# Editing a minibinder against an immunity protein 63 domain-containing protein

The target is an immunity protein 63 domain-containing protein from Bacillota, or possibly one domain of it: MTNKSFLEKKLDDLINLMMTDGVQPNDLADNIFLEPYTQVSYKKVSGQVIGELHFEEEKNVITVLRYFYGNDKKVYRIEEQIQDSVKTLWDREFEEKQIINEVVKIMEEYYNSSQIEKFISTLPPSIRGHLNNKLKEHAS

The starting binder is a helical miniprotein of 79 residues: MRRSRAERERIEELADYAVSLVERLQKTKDKEERKALARELIRIFRRDPEVYALVFGAAMYSGNSDAIQVLAKLKRFIE

Computed backbone of the complex, before any changes:
């Protein structure tokens, strides 16, 4: 894979992440028919939809996977709760930032300013803003 | 640390392989095969945390919430 095609692959990954809705409520609901799952529930808190998937793979230990949805129906965060312990498994903004950092590193390492400007000019405005901000930080 | 082109290609191929292992883990009921698949996935994710993120993303993009449960369980062993 060439450096250019690898960059295009990472940009595609970023676009897909930004555009994907992620696991949807009907996907969660279907899990209730699989053996370890004991409950699927949904609630709305301050306009945000929260989906909870409960499962038990160890006697008397209930794990909850909690999906946080925005008004655009995209998943923004997934939490895991085991009894009283809660941690974040996935956060859309964090994942986007990681791919953006990777893209910027590739651009700066292998391409000149003209090539970088050309690649950026073909991207959606929101992506262009994030990349330009990150490139500006590195130049400082 | 800077990644070479060859290393980036290896990571992507390893992610594709890991996705296939998760799919096998979801389907097999053989306890020993499940243990072997889990151990292999844990080894992969411990060495290359980026692969975990790629596999997690693949499950999100495909709507595979059961794979998310498998990955959550495995993550306990890579931290």
């Amino acid at each position: 894979m060439t450096n250019k095609s690898f960059l295009e692959k990472k940009l595609d990954d970023l676009i897909n992440l930004m555009m994907t809705d992620g696991v949807q409520p009907n996907d969660l609901a279907d899990n209730i028919f699989l053996e370890p799952y004991t409950q699927v529930s949904y609630k709305k808190v301050s306009g945000q939809v929260i989906g909870e998937l409960h499962f038990e793979e160890e006697k008397n230990v209930i794990t909850v996977l909690r999906y946080f949805y925005g008004n655009d129906k995209k998943v923004y965060r997934i939490e895991e709760q085991i009894q009283d312990s809660v941690k974040t498994l996935w956060d859309r903004e964090f994942e986007e930032k990681q791919i953006i950092n990777e893209v910027v590193k590739i651009m700066e390492e292998y391409y000149n300013s003209s090539q970088i400007e050309k690649f950026i000019s073909t991207l959606p405005p929101s992506i262009r803003g994030h990349l330009n901000n990150k490139l500006k930080e590195h130049a400082s | 640390m800077r990644r070479s082109r060859a290393e980036r290609e290896r990571i992507e191929e390893l992610a594709d392989y890991a996705v296939s292992l998760v799919e096998r883990l979801q389907k097999t009921k053989d306890k020993e095969e499940r243990k072997a698949l889990a151990r292999e996935l844990i080894r992969i994710f411990r060495r290359d945390p980026e692969v975990y993120a790629l596999v997690f993303g693949a499950a999100m993009y495909s709507g595979n919430s059961d794979a998310i449960q498998v990955l959550a369980k495995l993550k306990r062993f890579i931290e």

The site spans target helices bearing Phe6, Asn31 and Tyr110, loops bearing Val23, Tyr37 and Glu57, and strands bearing Ile78, Glu80, Leu89 and Trp90. All structures and outcomes here are computational predictions, not measurements. Each mutant is made from and compared with the reference, the best design so far.

## S65D/Q69W

In binder helix 4, Ser65 touches target Val23 and hydrogen-bonds to Asn31 and the Asp27 backbone. Binder Gln69 lies against target Tyr37 and Phe55 and hydrogen-bonds to Glu57. Would S65D/Q69W lose grip on the target?

Yes, its predicted grip loosens greatly, and no reliable pose emerges. Aspartate may be repelled by target Asp27, or tryptophan may fit badly; the two effects cannot be separated.

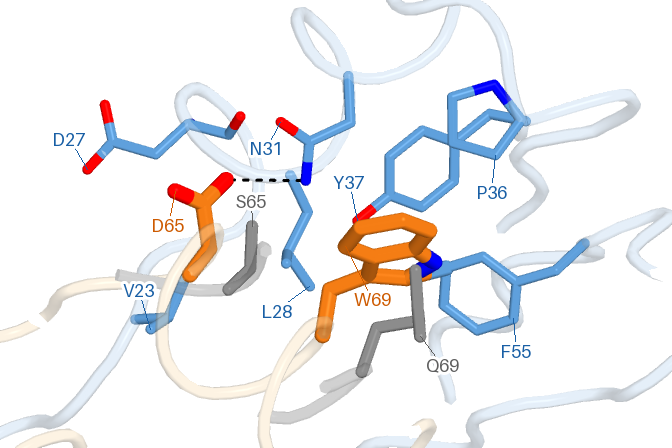
S65D and Q69W near target Asp27, Asn31, Tyr37 and Phe55, with old side chains gray, new ones orange and target residues blue. In every panel, a dashed line is a polar contact in that particular model; only those that persist from model to model count as bonds in the text.

## E9T/F56G

Binder Glu9, in helix 1, contacts target Met1, while binder Phe56, in helix 3, rests on target Ile78, Leu89 and Trp90. Should E9T/F56G be avoided?

Yes, predicted binding drops sharply, leaving the binder's placement uncertain. Glycine removes a ring from a hydrophobic patch and tends to destabilize helices, a plausible cause, though E9T may contribute.

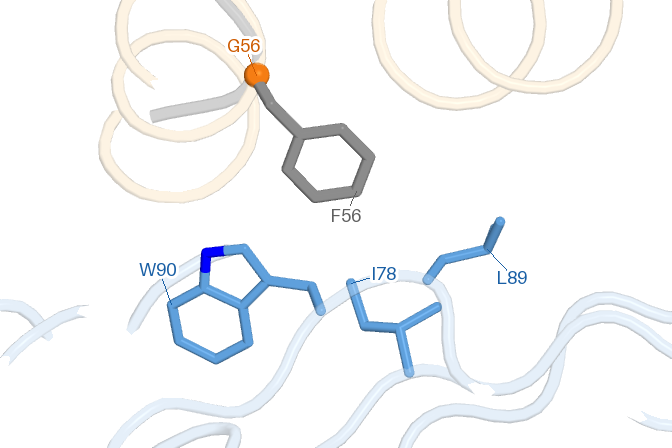
F56G, laid onto the earlier design's pose, beside target Ile78, Leu89 and Trp90.

## R5E/Q69R

Binder Arg5, in helix 1, touches target Met1 and Thr2, and binder Gln69 meets target Tyr37, Phe55 and Glu57. Does R5E/Q69R give better affinity than the reference has?

Yes, predicted affinity is far better, and this mutant becomes the reference. Arg69 keeps the aromatic neighbors, reaches target Pro36, hydrogen-bonds to Tyr37 and forms a salt bridge with Glu57. A long stem with a positive tip seems to suit rings beside an acid. Binder Glu5 may also help, touching target Thr2 and hydrogen-bonding to the Asn3 backbone.

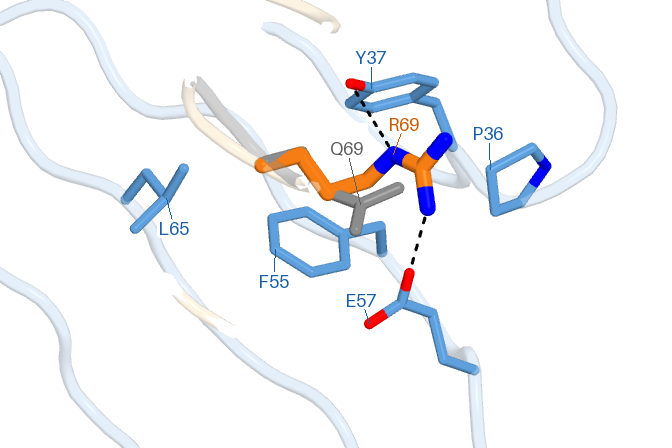
Q69R among target Pro36, Tyr37, Phe55 and Glu57.

## L54E/S65M

Binder Leu54, in helix 3, grazes target Lys10, and binder Ser65 hydrogen-bonds to target Asp27 and Asn31. If L54E/S65M were made, would it lose grip?

Yes, the modelled grip is much looser. Met65 lies against target Val23, Leu28, Asn31 and Tyr67 without serine's hydrogen bonds, while binder Glu54 only brushes target Lys9. Added packing may not repay the lost bonds, and losing leucine could also unsettle the binder's fold.

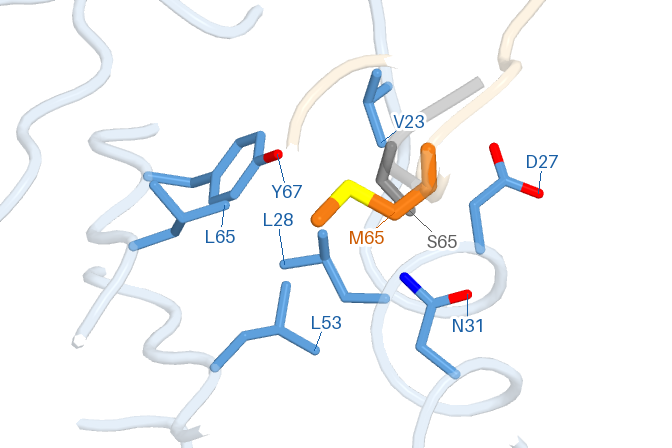
S65M near target Val23, Leu28, Asn31 and Tyr67.

## A72K/R76Q

In binder helix 4, Ala72 touches target Leu89, and Arg76 lies along target Ile82 in a salt bridge with Glu80. Is A72K/R76Q a pair to avoid?

Yes, computed binding falls steeply, with no dependable pose. Lysine may crowd a nonpolar spot, and glutamine cannot keep the charge pairing; either could be responsible.

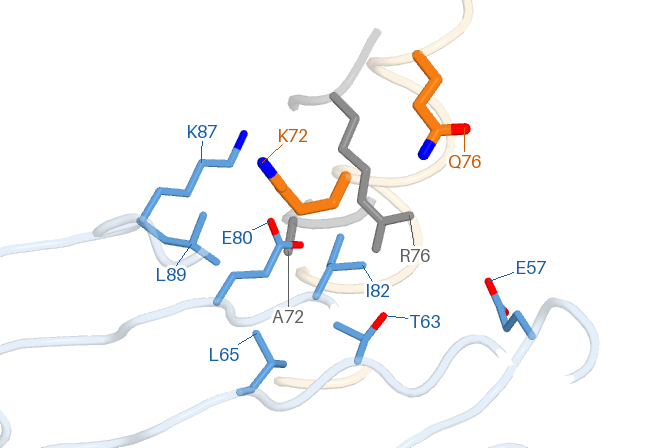
A72K and R76Q near target Glu80, Ile82 and Leu89.

## R8Y/N64D

Binder Arg8, in helix 1, touches target Phe6 and hydrogen-bonds to Tyr110. Asn64, in a binder loop, skims target Val23. Does R8Y/N64D improve on the reference's affinity?

Yes, predicted affinity is better, and both edits join R5E/Q69R in the reference. Tyr8 nestles against target Phe6, Leu7 and Ile106, nonpolar neighbors that probably suit a ring better than a charge. Binder Asp64 still only skims target Val23, so the contacts point toward tyrosine, although neither edit is tested alone.

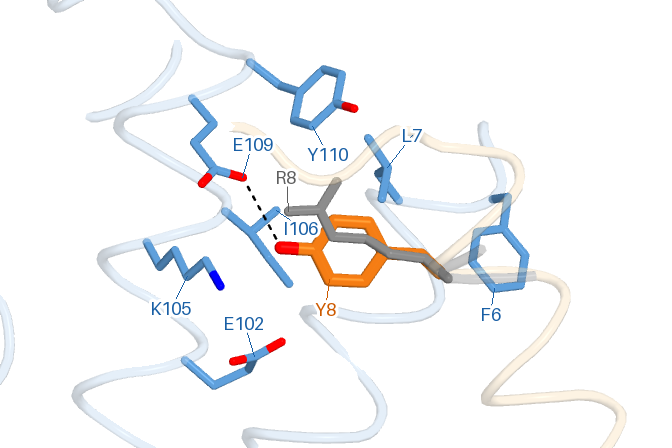
R8Y beside target Phe6, Leu7, Ile106 and Tyr110.

## Y8V/R69W

Binder Tyr8 covers target Phe6, Leu7 and Ile106, and binder Arg69 bonds to target Tyr37 and Glu57. Would Y8V/R69W hold the target less firmly?

Yes, much less firmly in the prediction. Val8 reaches only target Phe6. Trp69 spreads over target Tyr37, Phe55, Glu57, Thr63 and Leu65, but the hydrogen bond and salt bridge disappear. Reduced coverage and lost charge pairing probably both matter.

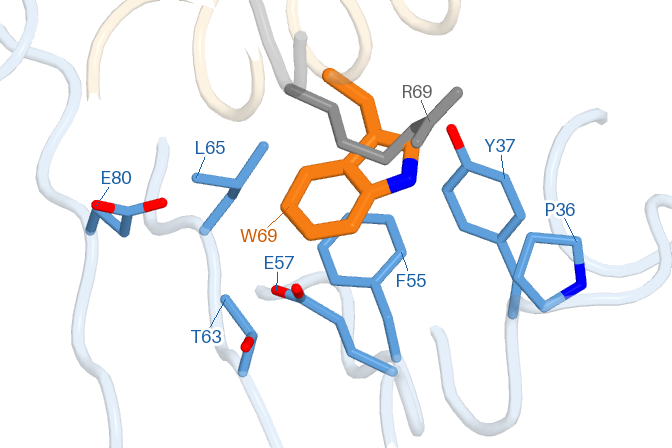
R69W among target Tyr37, Phe55, Glu57, Thr63 and Leu65.

## D66N/R76M

Binder Asp66, in helix 4, touches target Leu34 and hydrogen-bonds to Tyr37, while binder Arg76 pairs with target Glu80. Should a designer avoid D66N/R76M?

Yes, predicted binding is far weaker, and the pose is unresolved. Both edits remove a charge while roughly preserving shape. Asparagine may accept the hydrogen bond less well, and methionine cannot form a salt bridge.

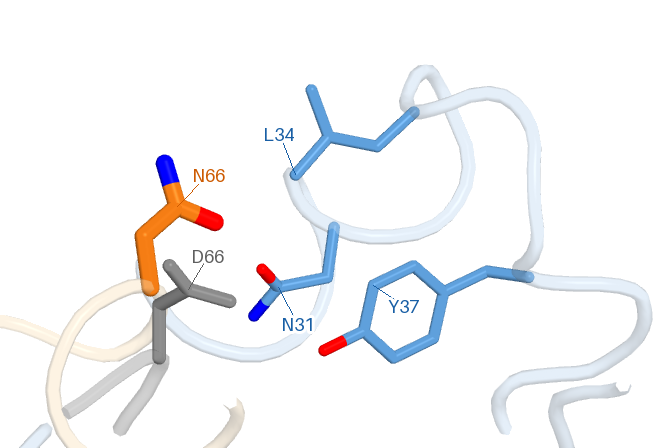
D66N near target Asn31, Leu34 and Tyr37.

## Y8F/M60S

Binder Tyr8 sits on target Phe6, Leu7 and Ile106. Binder Met60, in helix 3, reaches target Gly22, Val75, Ile78 and Trp90. Does Y8F/M60S bring better affinity?

No, computed affinity is far poorer. Phe8 retains target Phe6 and Ile106, but Ser60 keeps only target Trp90, and nearby binder Phe56 loses target Ile78. The short, polar serine probably leaves a hydrophobic patch underfilled, though Y8F may share the cost.

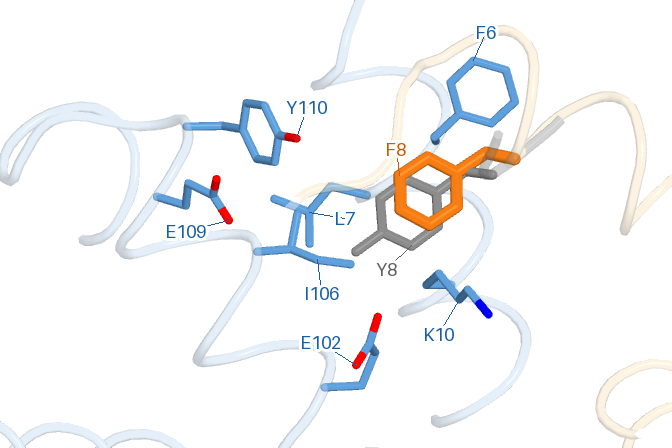
Y8F beside target Phe6, Leu7 and Ile106.

## F56L/E79R

Binder Phe56 spans target Ile78, Leu89 and Trp90, while the binder's terminal Glu79 has no lasting contact in the reference. Would F56L/E79R lose grip?

Yes, its grip is expected to loosen. Leu56 touches only target Trp90, and Arg79 brings a like charge near target Lys87. Binder Ile68 gains contact with target Tyr67 and Ile78, apparently too little compensation.

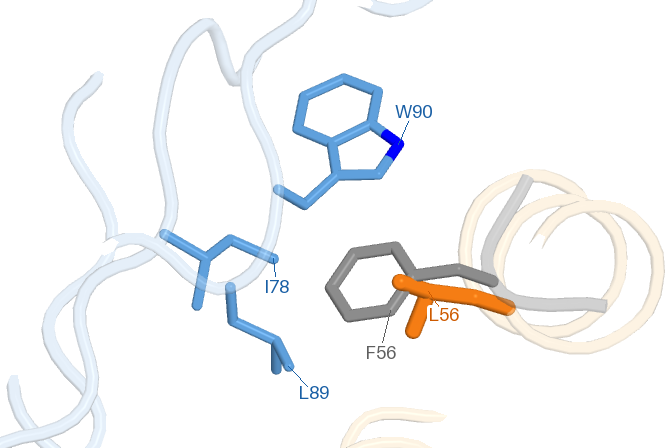
F56L beside target Ile78, Leu89 and Trp90.

## R2V/F56L

Arg2, in the binder's opening loop, leans on target Glu109 and Tyr110, and binder Phe56 covers target Ile78, Leu89 and Trp90. Should R2V/F56L be avoided?

Yes, modelled binding drops. Val2 keeps arginine's neighbors and adds target Lys105, but Leu56 again holds only target Trp90. The same loss alongside a different edit suggests that leucine cannot replace the broad ring.

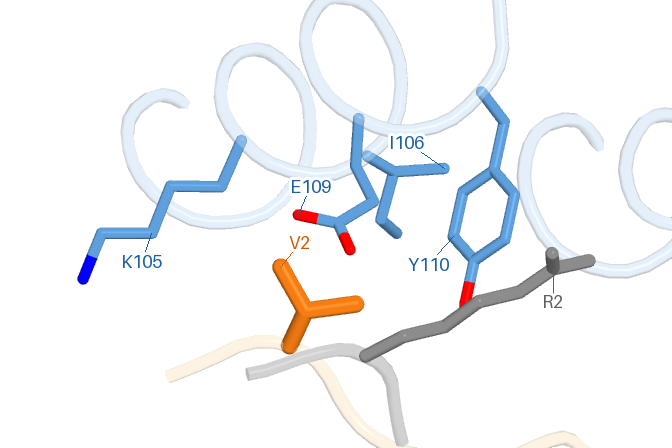
R2V near target Lys105, Glu109 and Tyr110, with the old binder laid onto the new pose.

## A59V/R69F

Binder Ala59, in helix 3, just reaches target Val23, and binder Arg69 bonds to target Tyr37 and Glu57. Does A59V/R69F have better affinity than the reference?

No, its predicted affinity is much poorer. Val59 makes no consistent contact, and Phe69 lies against target Tyr37, Phe55, Glu57 and Leu65 without polar bonds. As with tryptophan, a ring seems a poor exchange for arginine's charged tip.

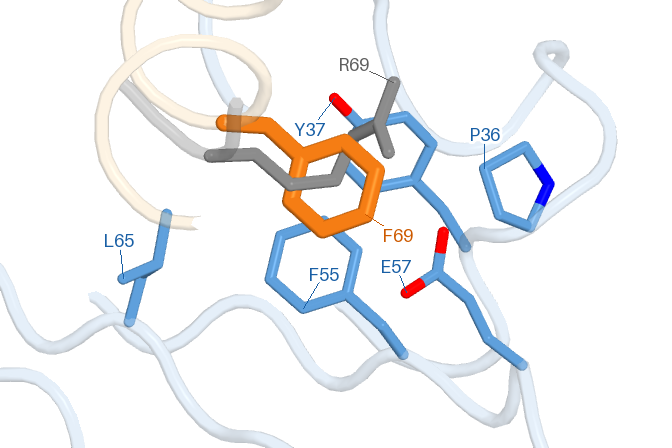
R69F among target Tyr37, Phe55, Glu57 and Leu65.

## R69H/K75R

In binder helix 4, Arg69 pairs with target Glu57, and Lys75 grazes target Leu89. Would the grip loosen with R69H/K75R?

Yes, it is predicted to loosen. His69 hydrogen-bonds to target Tyr37 and Glu57 but lacks the salt bridge, while Arg75 bonds to the backbone of target Thr88 and Leu89. These polar contacts may explain why the setback is milder than in the mutants carrying Phe69 or Trp69.

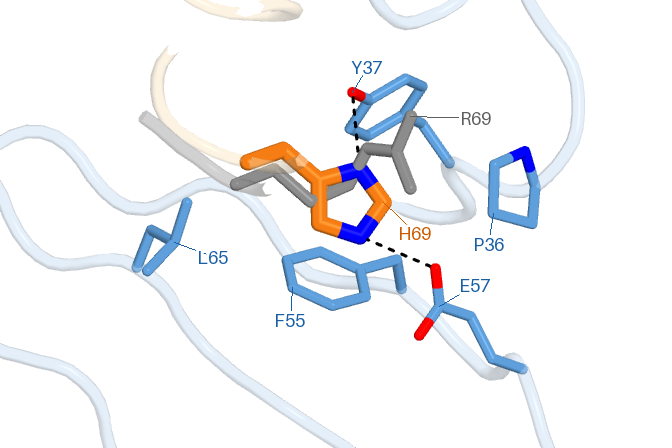
R69H among target Pro36, Tyr37, Phe55 and Glu57.

## Y61N/A72L

Binder Tyr61, in helix 3, touches target Asn16, and binder Ala72 touches target Leu89. Is Y61N/A72L best avoided?

Yes, computed binding declines. Asn61 hydrogen-bonds to target Thr20, and Leu72 reaches target Ile78 and Leu89. The pose shifts, however, and binder Phe56 loses those same two residues. The larger leucine may gain its contacts at phenylalanine's expense.

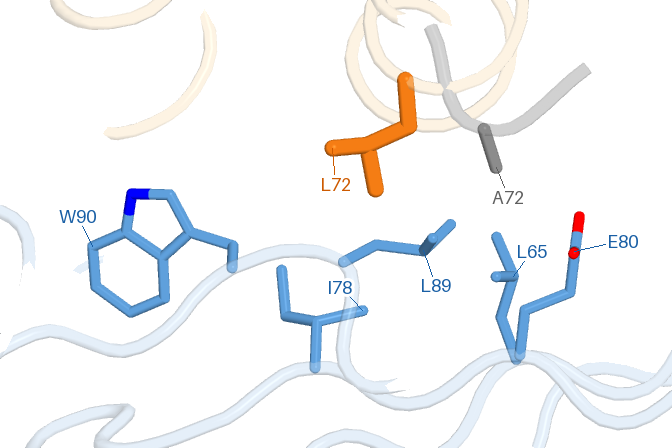
A72L near target Ile78, Leu89 and Trp90.

## R3I/M60S

In the binder's opening loop, the Arg3 backbone hydrogen-bonds to target Tyr110. Binder Met60 lies among target Gly22, Val75, Ile78 and Trp90. Does R3I/M60S raise affinity?

No, predicted affinity is far lower. Ile3 trades that bond for contact with target Phe6, and Ser60 scarcely reaches target Gly22 and Val23. Another large loss with serine supports the inference that methionine's nonpolar reach matters.

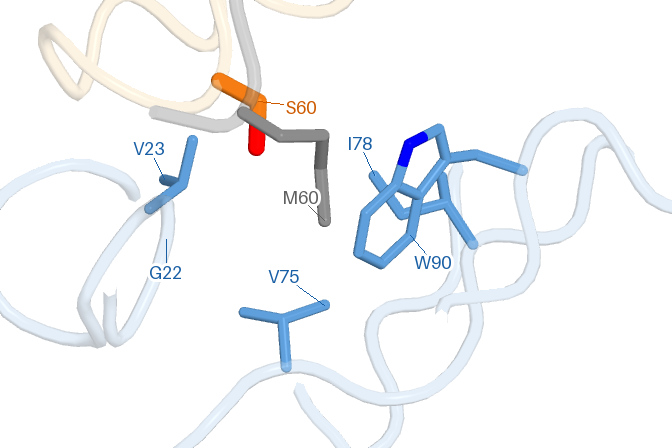
M60S near target Gly22, Val23, Val75, Ile78 and Trp90.

## E9F/G57M

Binder Glu9 rests on target Phe6 in the reference, and binder Gly57, in helix 3, brushes target Leu17. If E9F/G57M were made, would it lose grip?

No, its predicted grip stays about the same, and the reference is kept. Met57 settles against target Leu17 and Trp90, while Phe9 finds no stable partner. A gain and a loss may cancel, or both positions may matter little.

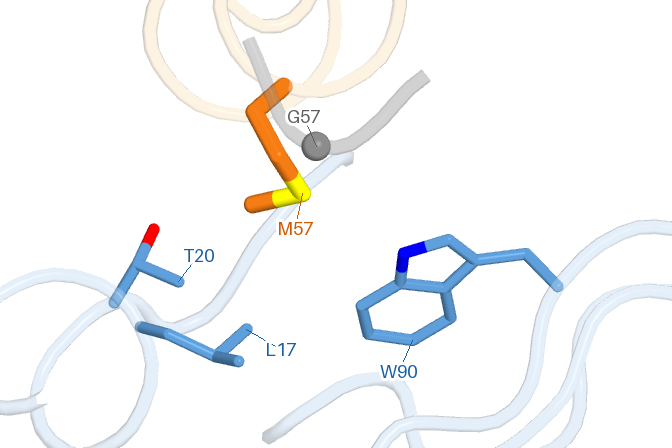
G57M beside target Leu17, Thr20 and Trp90.

## R3H/M60A

Binder Arg3 bonds through its backbone to target Tyr110, and binder Met60 reaches target Gly22, Val75, Ile78 and Trp90. Should R3H/M60A be avoided?

Yes, expected binding drops greatly. His3 preserves the backbone bond. Ala60 gains a backbone hydrogen bond to target Val23, but of methionine's partners it keeps only Trp90. Lost hydrophobic packing is again the likelier cause.

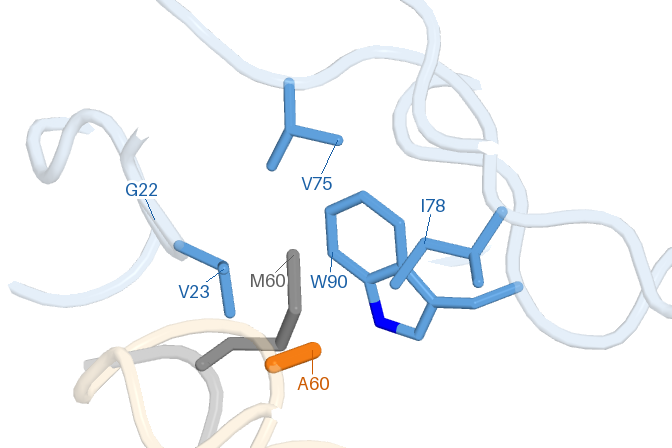
M60A near target Val23, Val75, Ile78 and Trp90.

## D66T/I68D

In binder helix 4, Asp66 engages target Leu34 and Tyr37, while Ile68 lightly contacts target Val23, Leu65, Tyr67 and Leu89. Does D66T/I68D give better affinity?

No, modelled affinity is far poorer. Thr66 loses the hydrogen bond to target Tyr37. Asp68 gains one to target Tyr67, but placing a charge in largely nonpolar surroundings probably costs more than that bond returns.

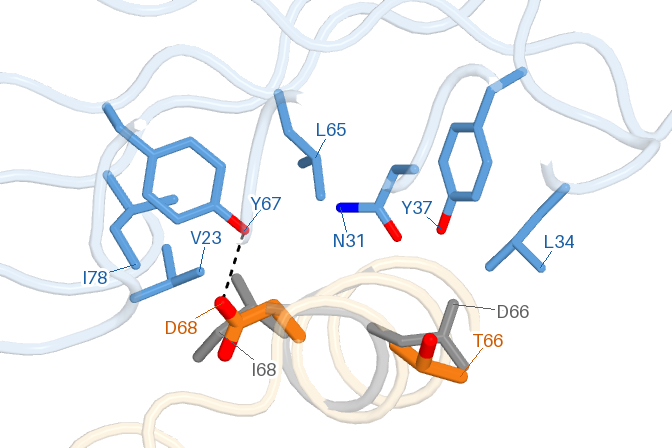
D66T and I68D near target Leu34, Tyr37, Leu65 and Tyr67.

## R3N/S65Q

The backbone of binder Arg3 bonds to target Tyr110, and binder Ser65 bonds to target Asp27 and Asn31. Would R3N/S65Q lose grip?

Yes, its computed grip loosens. Asn3 has no persistent contact. Gln65 touches target Leu28, Asn31 and Leu53 and hydrogen-bonds to Tyr67, giving up serine's bonds. Together with the aspartate and methionine mutants, this suggests that a small hydroxyl side chain fits this spot better than larger ones.

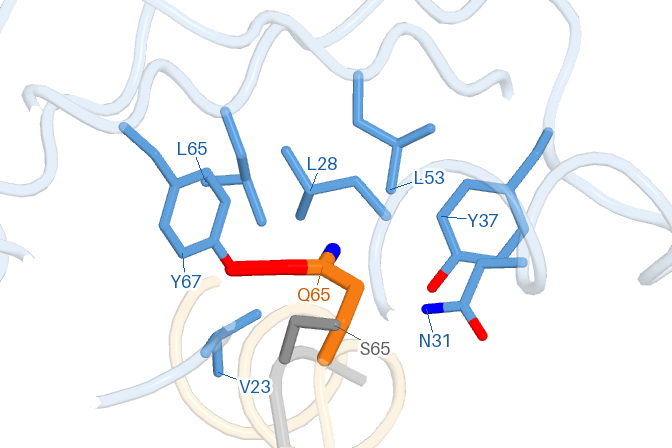
S65Q among target Leu28, Asn31, Leu53 and Tyr67.

## The resulting design: R5E/R8Y/N64D/Q69R

The best design overall, predicted to bind far better than the start, is: MRRSEAEYERIEELADYAVSLVERLQKTKDKEERKALARELIRIFRRDPEVYALVFGAAMYSGDSDAIRVLAKLKRFIE

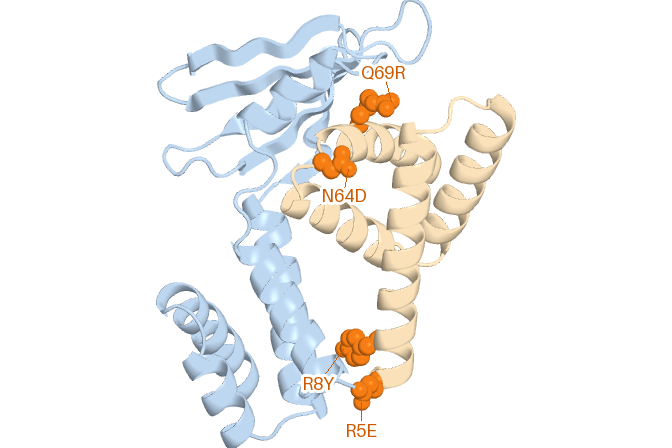
The whole final complex, with the target pale blue, the binder pale orange and side chains that differ from the start as orange spheres.

## What this target wants from a binder

The final interface is modelled with confidence, but every mutant carries paired edits, so preferences at single positions remain inferences.

On binder helix 3, the predictions favor large hydrophobic side chains: Phe56 over target Ile78, Leu89 and Trp90, and Met60 reaching target Val75. On helix 1, they favor an aromatic Tyr8 against target Phe6, Leu7 and Ile106. Binder Glu5 and Asp64 accompany the gains, but their own contributions are unknown.

On binder helix 4, the predictions favor matched polar groups: Ser65 for target Asn31 and the Asp27 backbone, Asp66 for target Tyr37, and arginines at 69 and 76 for target Glu57 and Glu80. Nearby, they favor keeping binder Ile68 nonpolar and Ala72 small.

They argue against shrinking binder positions 8, 56 or 60, enlarging 65 or 72, putting an acid at 68, or removing the charges at 66, 69 and 76. In these models, extra packing seldom makes up for a lost, well-placed hydrogen bond or salt bridge.